The target is a bacterial acyltransferase.

Target sequence: MEFINPSNISIGDNVVINKKVLLDGRGGKLVIGNNVDIAQEVNIWTLEHDVNDNMHKEKPGDVIIEDFVWIASRVTILPGVKIGKGAVVACGAVVTKDVPSLSIVGGIPARIIGYRKNNLSYKLDYSPWFQ

Starting minibinder sequence: MEKRIKKKPIKSKDAKFILYADDEEDGKDGTYSLFNLKTGEIVIPNVKSLEELLKKAKEYLKKNPKDKSKLIVIAYNGSNIIVSNLQ

In silico complex, binder last:
């Protein structure tokens, strides 16, 4: 797991993060809510470069991952994206735009492929040490 | 990353890049670490008991009360890293 500029990163309660995840706080705030599940090899970027600038200048953006979001393996989140409460991001997706609450998105670029049927009343507690 | 395993963060004028330990061997079941998001440092490494970690964390917070909102508990459970804020 890798933190880049962690002073701009905040993480809520009951967050599960698998191996080889990158959390980037260089370009802006990365805010992760409660009961968030982040699978392996996910990259969350707050900094990219402007393709419309001839000098490829930095293009920063905050990222907000709301409560009960599930991000599957090998997803890439680009700067400036908000992932709404309870949304699911399918394996291998590249998220370039905001994701609505309770939606399921997938693909490159990510698009809505369905909706989650869940009342979000669970607590994400995988630790046997608290049970 | 050959230089990713240090107890102190890499400090520079641009302080945007902090290399931290990416050691899967430290992720063995039954160990806990306290990580400071503000400094990018593991301030309490690889304690075998959550009870012991919480005792040490309370002592740390008495000396460093401003860090409360920046401390996370990292629990290693196989390939998973379980993250929780310190209450």
């Amino acid at each position: 797991m890798e933190f880049i500029n962690p002073s701009n990163i905040s993480i809520g309660d009951n967050v599960v993060i698998n191996k080889k995840v990158l959390l980037d706080g260089r370009g802006g705030k990365l805010v992760i809510g409660n009961n968030v599940d982040i699978a392996q090899e996910v990259n969350i970027w707050t900094l990219e470069h402007d393709v419309n600038d001839n000098m490829h200048k930095e293009k920063p953006g905050d990222v907000i991952i709301e409560d009960f979001v599930w991000i599957a393996s090998r997803v890439t989140i680009l700067p400036g994206v908000k992932i709404g409460k309870g949304a699911v991001v399918a394996c291998g997706a590249v998220v370039t735009k905001d994701v609505p609450s309770l939606s399921i998105v997938g693909g490159i670029p990510a698009r809505i492929i369905g909706y989650r049927k869940n009342n979000l009343s669970y607590k994400l507690d995988y630790s046997p040490w608290f049970q | 990353m050959e230089k990713r395993i240090k107890k102190k963060p890499i400090k520079s004028k641009d302080a945007k890049f902090i290399l931290y330990a990416d050691d899967e061997e430290d992720g063995k079941d039954g160990t806990y670490s306290l990580f400071n998001l503000k400094t990018g440092e593991i301030v309490i490494p690889n304690v075998k008991s959550l009870e012991e970690l919480l005792k040490k964390a309370k002592e740390y917070l008495k000396k460093n009360p401003k860090d409360k909102s920046k401390l996370i508990v990292i629990a290693y459970n196989g390939s998973n890293i379980i993250v929780s804020n310190l209450q």

Nothing here is measured in a lab: every structure and every effect is a computer prediction.

What happens with three binder substitutions, Y to V at position 20, N to K at position 77 and N to K at position 85?

Prediction: Computed binding stays about level. These strand substitutions remove an aromatic ring and add two positive charges, but neither the start nor the variant docks convincingly, so no contacts can be compared. The start remains the running best.

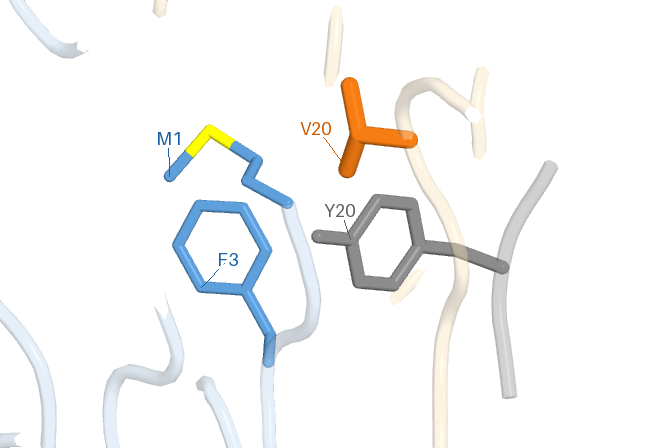
Y to V at binder position 20 with target M1 and F3, the old binder overlaid on the new pose (old side chain gray, new orange, target residues blue). Only one of the repeated predictions is pictured each time, with dashes for its possible hydrogen bonds; some don't hold up in repeat predictions, and the text doesn't count them.

How does the binder fare with A to G at position 21, N to D at position 77 and I to L at position 81?

Prediction: The variant is about even with the start by the score. All three sites are in strands, where glycine adds flexibility, aspartate adds charge and leucine reshapes a hydrophobic side chain. Its placement on the target remains uncertain.

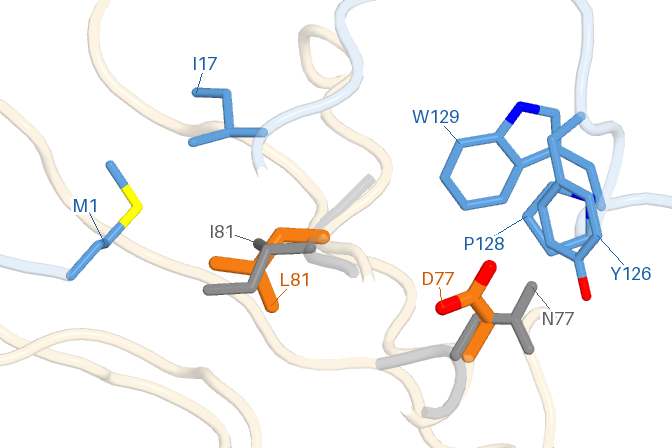
I to L at binder position 81 and N to D at 77, with target M1, I17, Y126, P128 and W129.

What about Y to F at position 20, F to W at position 35 and N to D at position 80?

Prediction: Together they are expected to hurt. The binder's strands lose a hydroxyl and gain a larger ring and a negative charge, but without a reliable pose the cause is unclear.

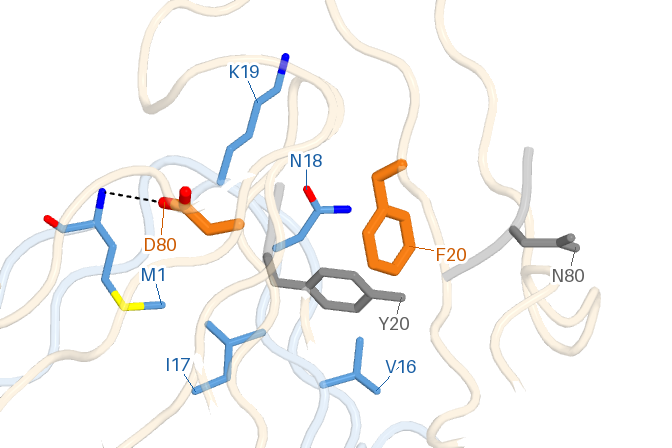
Y to F at binder position 20 and N to D at 80, with target M1 and V16 to K19, the old binder overlaid on the new pose.

What follows from K to Y at position 16 and K to D at position 38?

Prediction: Computed binding goes down. The binder loses a positive charge in its second strand and has one reversed in a loop. No dependable contacts link either change to the result.

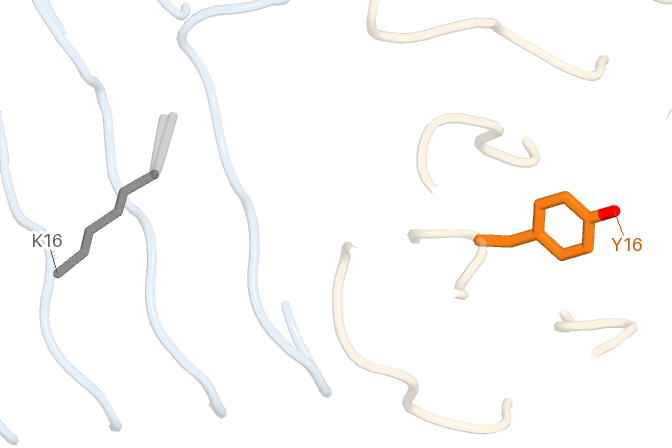
K to Y at binder position 16, the old binder overlaid on the new pose, with no target residue close enough to draw.

How do L to W at position 50 and I to V at position 72 compare with the start?

Prediction: They are expected to make little difference. A hydrophobic side chain grows in the binder's first helix and another shrinks in its fifth strand, and docking stays unresolved.

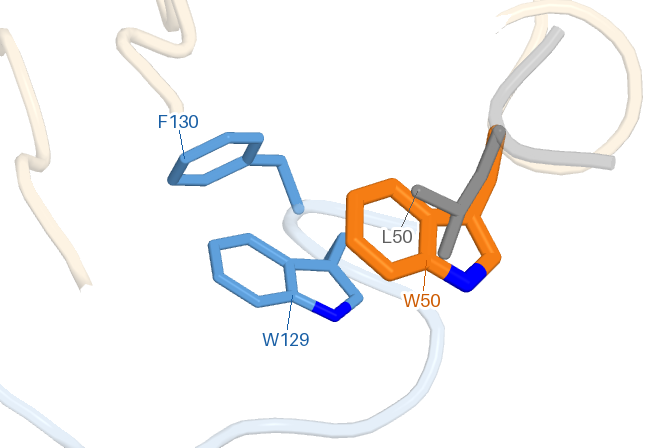
L to W at binder position 50, with target W129 and F130.

What is the effect of D to I at position 22 and D to L at position 29?

Prediction: The pair is computed to be roughly neutral. Replacing acidic side chains with hydrophobic ones, in the binder's second strand and a loop, yields no well-defined complex.

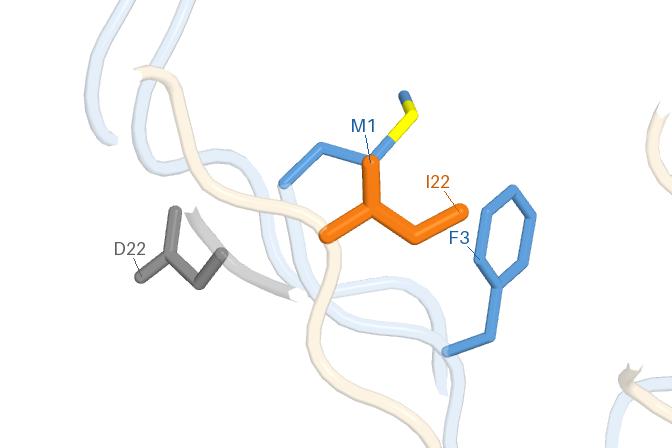
D to I at binder position 22, with target M1 and F3.

What comes of K to L at position 16, F to M at position 17 and I to L at position 72?

Prediction: This variant is predicted to bind worse. The binder's second strand loses a charge and a ring, and its fifth loses a beta-branched residue, a shape that generally suits strands. With the pose uncertain, none can be singled out.

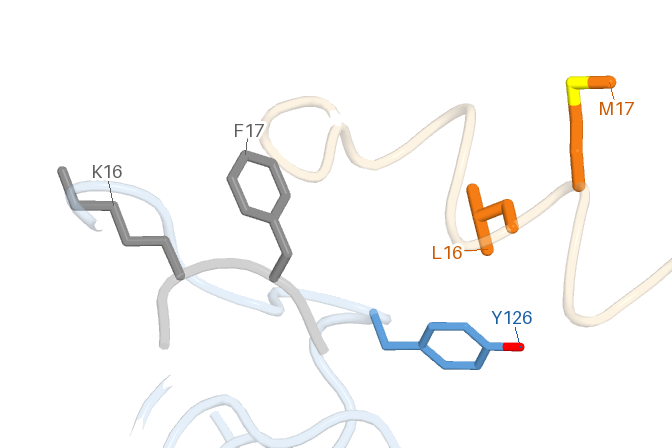
K to L at binder position 16 and F to M at 17, with target Y126, the old binder overlaid on the new pose.

And K to Y at position 16, D to K at position 22 and S to H at position 79?

Prediction: The combination is inferior by the score. Two changes fall in the binder's second strand and one in a loop, again without a credible pose. All three variants replacing K16 have done worse, which may implicate that lysine, though each includes other substitutions.

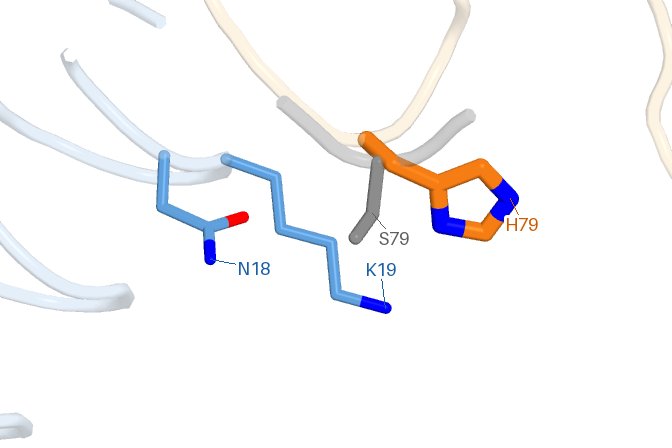
S to H at binder position 79, with target N18 and K19.

What do F to Y at position 17 and Y to I at position 32 do?

Prediction: Computed binding hardly moves. One binder strand gains a hydroxyl and the next loses an aromatic ring, with no trustworthy interface to interpret.

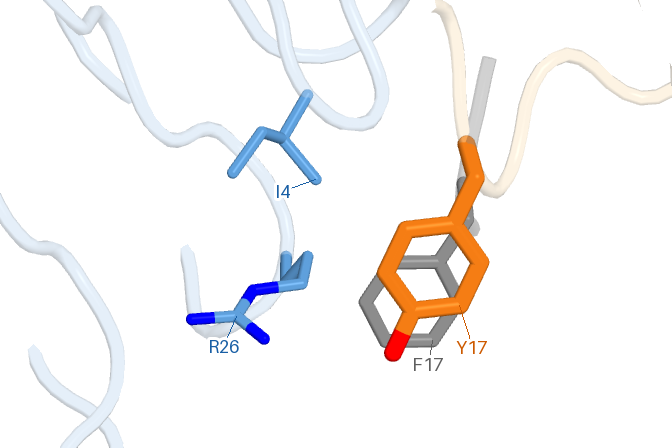
F to Y at binder position 17, with target I4 and R26.

How about I to V at position 18 with N to D at position 77?

Prediction: The variant is predicted to bind much like the start. Trimming a methyl group from the binder's second strand and adding a charge to its fifth leaves its position unsettled. The start is still the running best, with no substitution kept.

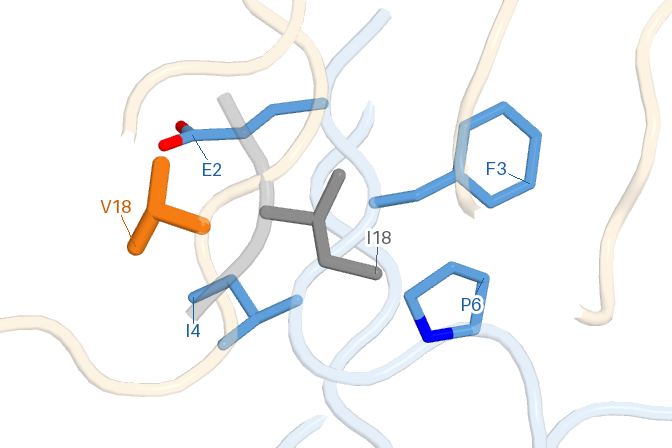
I to V at binder position 18, with target E2, F3, I4 and P6.

What happens with I to W at position 81 and N to R at position 85?

Prediction: Computed binding goes up sharply, and a confident pose appears. Both residues lie in the binder's sixth strand. W81 rests against target M1 and N18, and its backbone hydrogen-bonds to the backbone of target I17. R85 lies against target G12 and makes both a backbone hydrogen bond and a salt bridge with target D13.

A broad ring and a long, positively charged side chain plausibly secure this strand at two points. The earlier variants with L81 or K85 achieve nothing similar, but neither new substitution is tested alone, so the credit belongs to the pair. Both enter the running best.

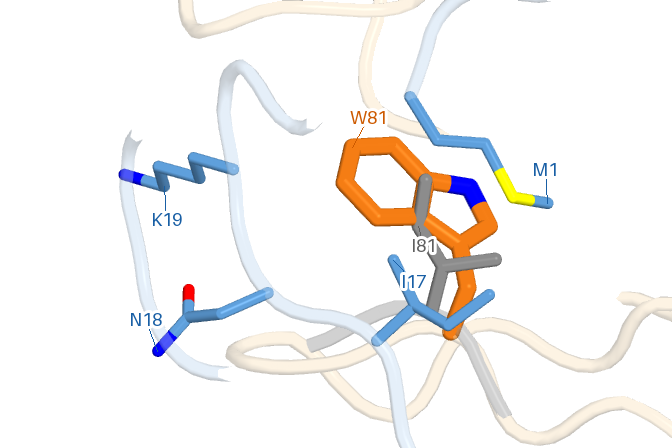
I to W at binder position 81, with target M1, I17, N18 and K19.

What results from Y to V at position 20 and R to K at position 85?

Prediction: The pair is computed to be unfavorable, and is dropped. Binder position 20 only grazes the target's first residues with either side chain. Binder K85 stays against target G12 and forms a backbone hydrogen bond there, but loses both bonds to target D13. Elsewhere the binder gains contacts with target S7, I11 and I17 and loses some with I4, N14 and N18.

Arginine's broader charged group may engage the aspartate better than lysine's, although the lost tyrosine could also contribute.

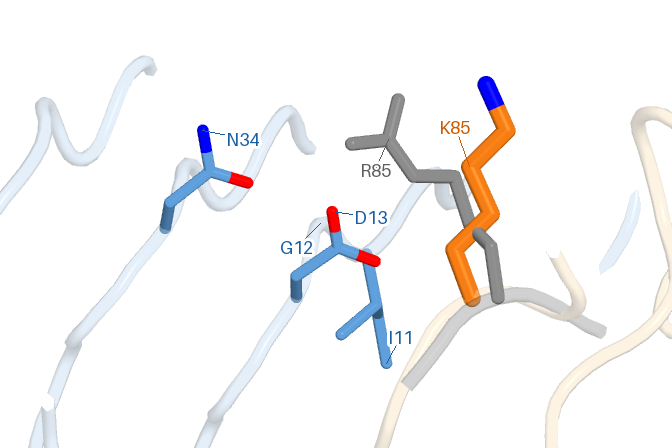
R to K at binder position 85, with target I11, G12, D13 and N34.

What does K to N at position 13 do alone?

Prediction: It is expected to have little effect. In this binder loop, lysine just brushes target N5 and asparagine makes no lasting contact. Binder K16 also slips off target I4, suggesting that neither contact carries much weight. The running best is unchanged.

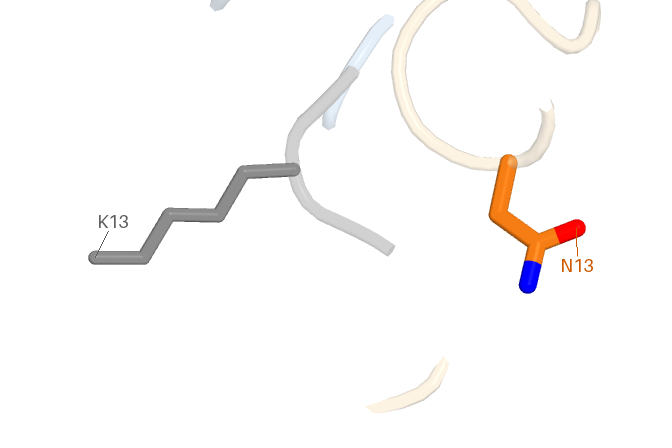
K to N at binder position 13, the old binder overlaid on the new pose, with no target residue close enough to draw.

What about its neighbor, D to L at position 14?

Prediction: This substitution is expected to hurt, and is not kept. The binder's aspartate has no consistent target partner, while leucine only skims target F3. Binder K16 again leaves target I4, but the previous variant tolerates that, so the contacts do not explain the decline. Leucine may simply suit this loop less well.

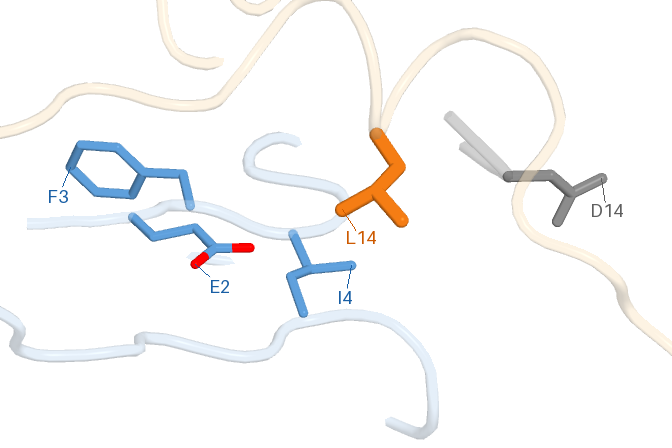
D to L at binder position 14, with target E2, F3 and I4, the old binder overlaid on the new pose.

How does the design respond to I to L at position 74, N to V at position 77 and S to N at position 84?

Prediction: It is predicted to bind better. In the binder's fifth strand, L74 gives up isoleucine's contact with target M1, while V77 settles against target W129 where asparagine only grazed Y126. In the sixth strand, binder N84 keeps serine's hydrogen bond to the target N14 backbone and its contact with F130, but no longer leans on D13. Binder V83 gains contact with target I17.

Valine suits both a strand and an aromatic neighbor, which may explain the gain, though no variant isolates it. All three substitutions join the running best.

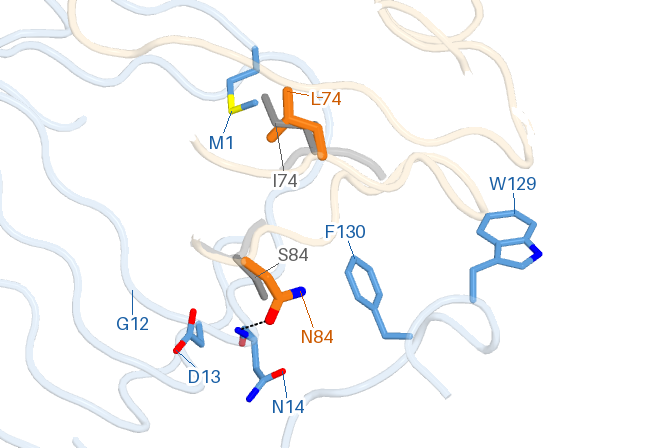
S to N at binder position 84 and I to L at 74, with target M1, G12, D13, N14, W129 and F130.

What follows from A to T at position 15, A to E at position 75 and V to A at position 83?

Prediction: Computed binding is about the same, so none is kept. In a binder loop, T15 retains the backbone hydrogen bond to target N5. On the binder's strands, E75 loses alanine's contact with target W129, and A83 loses valine's packing against target I11, V15 and I17 while keeping backbone bonds to N14 and V15.

The pose shifts, and contacts with target I4 and F130 also lapse. These losses do not explain the level outcome, though the surviving backbone pairing may be enough to hold the strand.

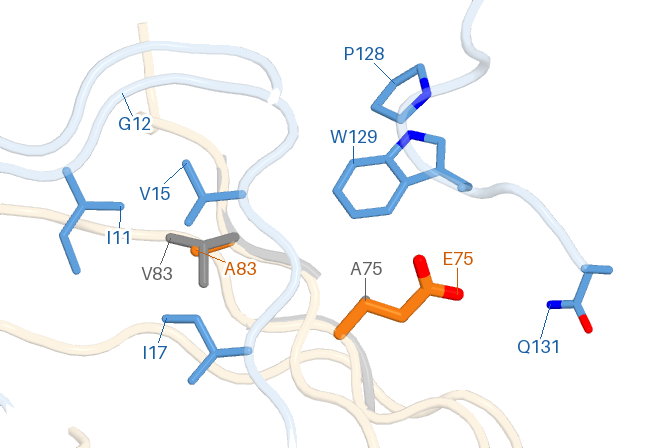
V to A at binder position 83 and A to E at 75, with target I11, G12, V15, I17, P128, W129 and Q131.

What is the effect of D to I at position 23?

Prediction: It is computed to be strongly favorable. The aspartate, in the loop after the binder's second strand, has no stable target contact. Isoleucine nestles against target M1 and F3 and makes a backbone hydrogen bond with M1.

The pose shifts: binder L19 now pairs with the target N5 backbone and touches P6, and binder I18 meets target R26. Binder A15 loses its bond to target N5, and binder K16 loses its salt bridge with target E2 and its contact with I4. A hydrophobic side chain probably fits the methionine and phenylalanine far better than a charge does, letting the strand settle in a new alignment. I23 is carried into the running best.

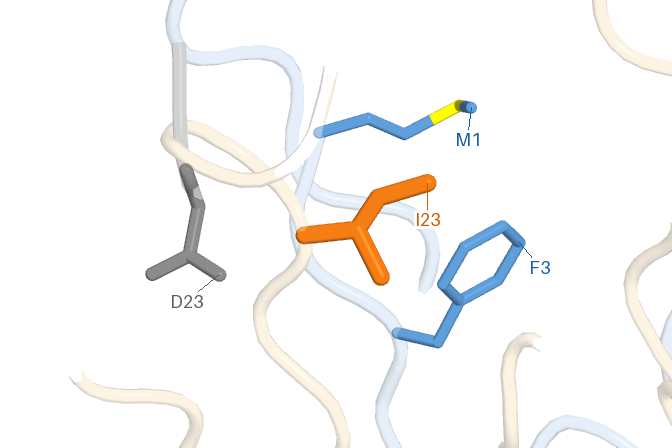
D to I at binder position 23, with target M1 and F3, the old binder overlaid on the new pose.

What happens with G to M at position 30?

Prediction: Computed binding goes down steeply, and the substitution is dropped. Glycine, in the binder's third strand, lies just within reach of target W129, whereas methionine presses on target P128 and Q131. The pose moves, bringing binder V73 and N84 against target W129 but breaking the links from binder I18 and L19 to target R26, N5 and P6. The added bulk probably pushes the binder out of alignment, costing more than the new packing returns.

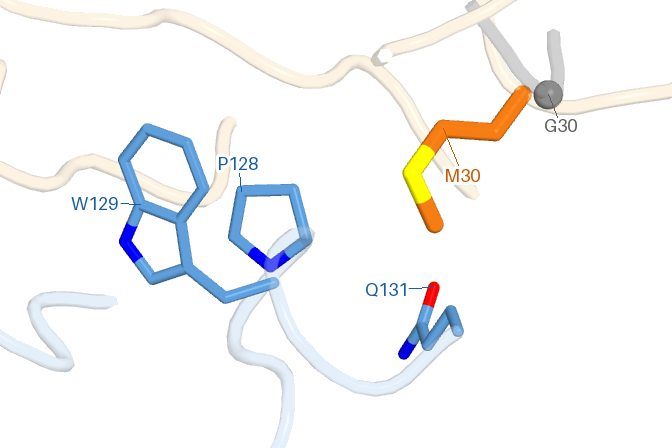
G to M at binder position 30, with target P128, W129 and Q131.

The best design overall carries I23, L74, V77, W81, N84 and R85. It has a confident modelled interface and is predicted to bind far better than the start.

Final sequence: MEKRIKKKPIKSKDAKFILYADIEEDGKDGTYSLFNLKTGEIVIPNVKSLEELLKKAKEYLKKNPKDKSKLIVLAYVGSNWIVNRLQ

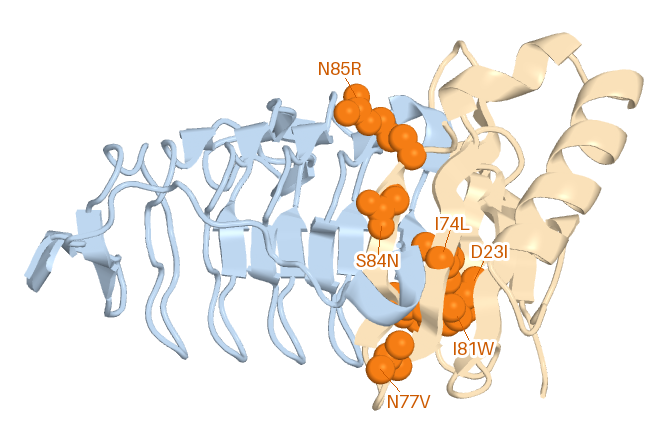
The whole final complex, with the target pale blue, the binder pale orange and side chains that differ from the start as orange spheres.

What does this target want from a binder?

The predictions favor two binder strands that pair with the target's backbone. Along one, binder L19, A21 and the adjoining I23 bond to target N5, F3 and M1. Position 23 gives the clearest single lesson: a hydrophobic side chain against target M1 and F3 is preferred to an acidic one. Binder F35 and L37 also cover target F3.

Along the other, binder positions 81 to 85 follow the target from N18 back to G12. The favored combination is a large aromatic at 81, against target M1, and arginine at 85, paired with target D13. Binder position 83 contributes backbone bonds and appears to tolerate a smaller side chain. Target W129 and F130 offer an aromatic patch, covered by largely hydrophobic binder residues including Y32, L50, V73, A75, V77 and I82, whose individual contributions are not isolated.

The predictions argue against bulk at binder position 30, leucine at 14, and lysine at 85 together with valine at 20. They favor new packing that leaves the paired strands in place.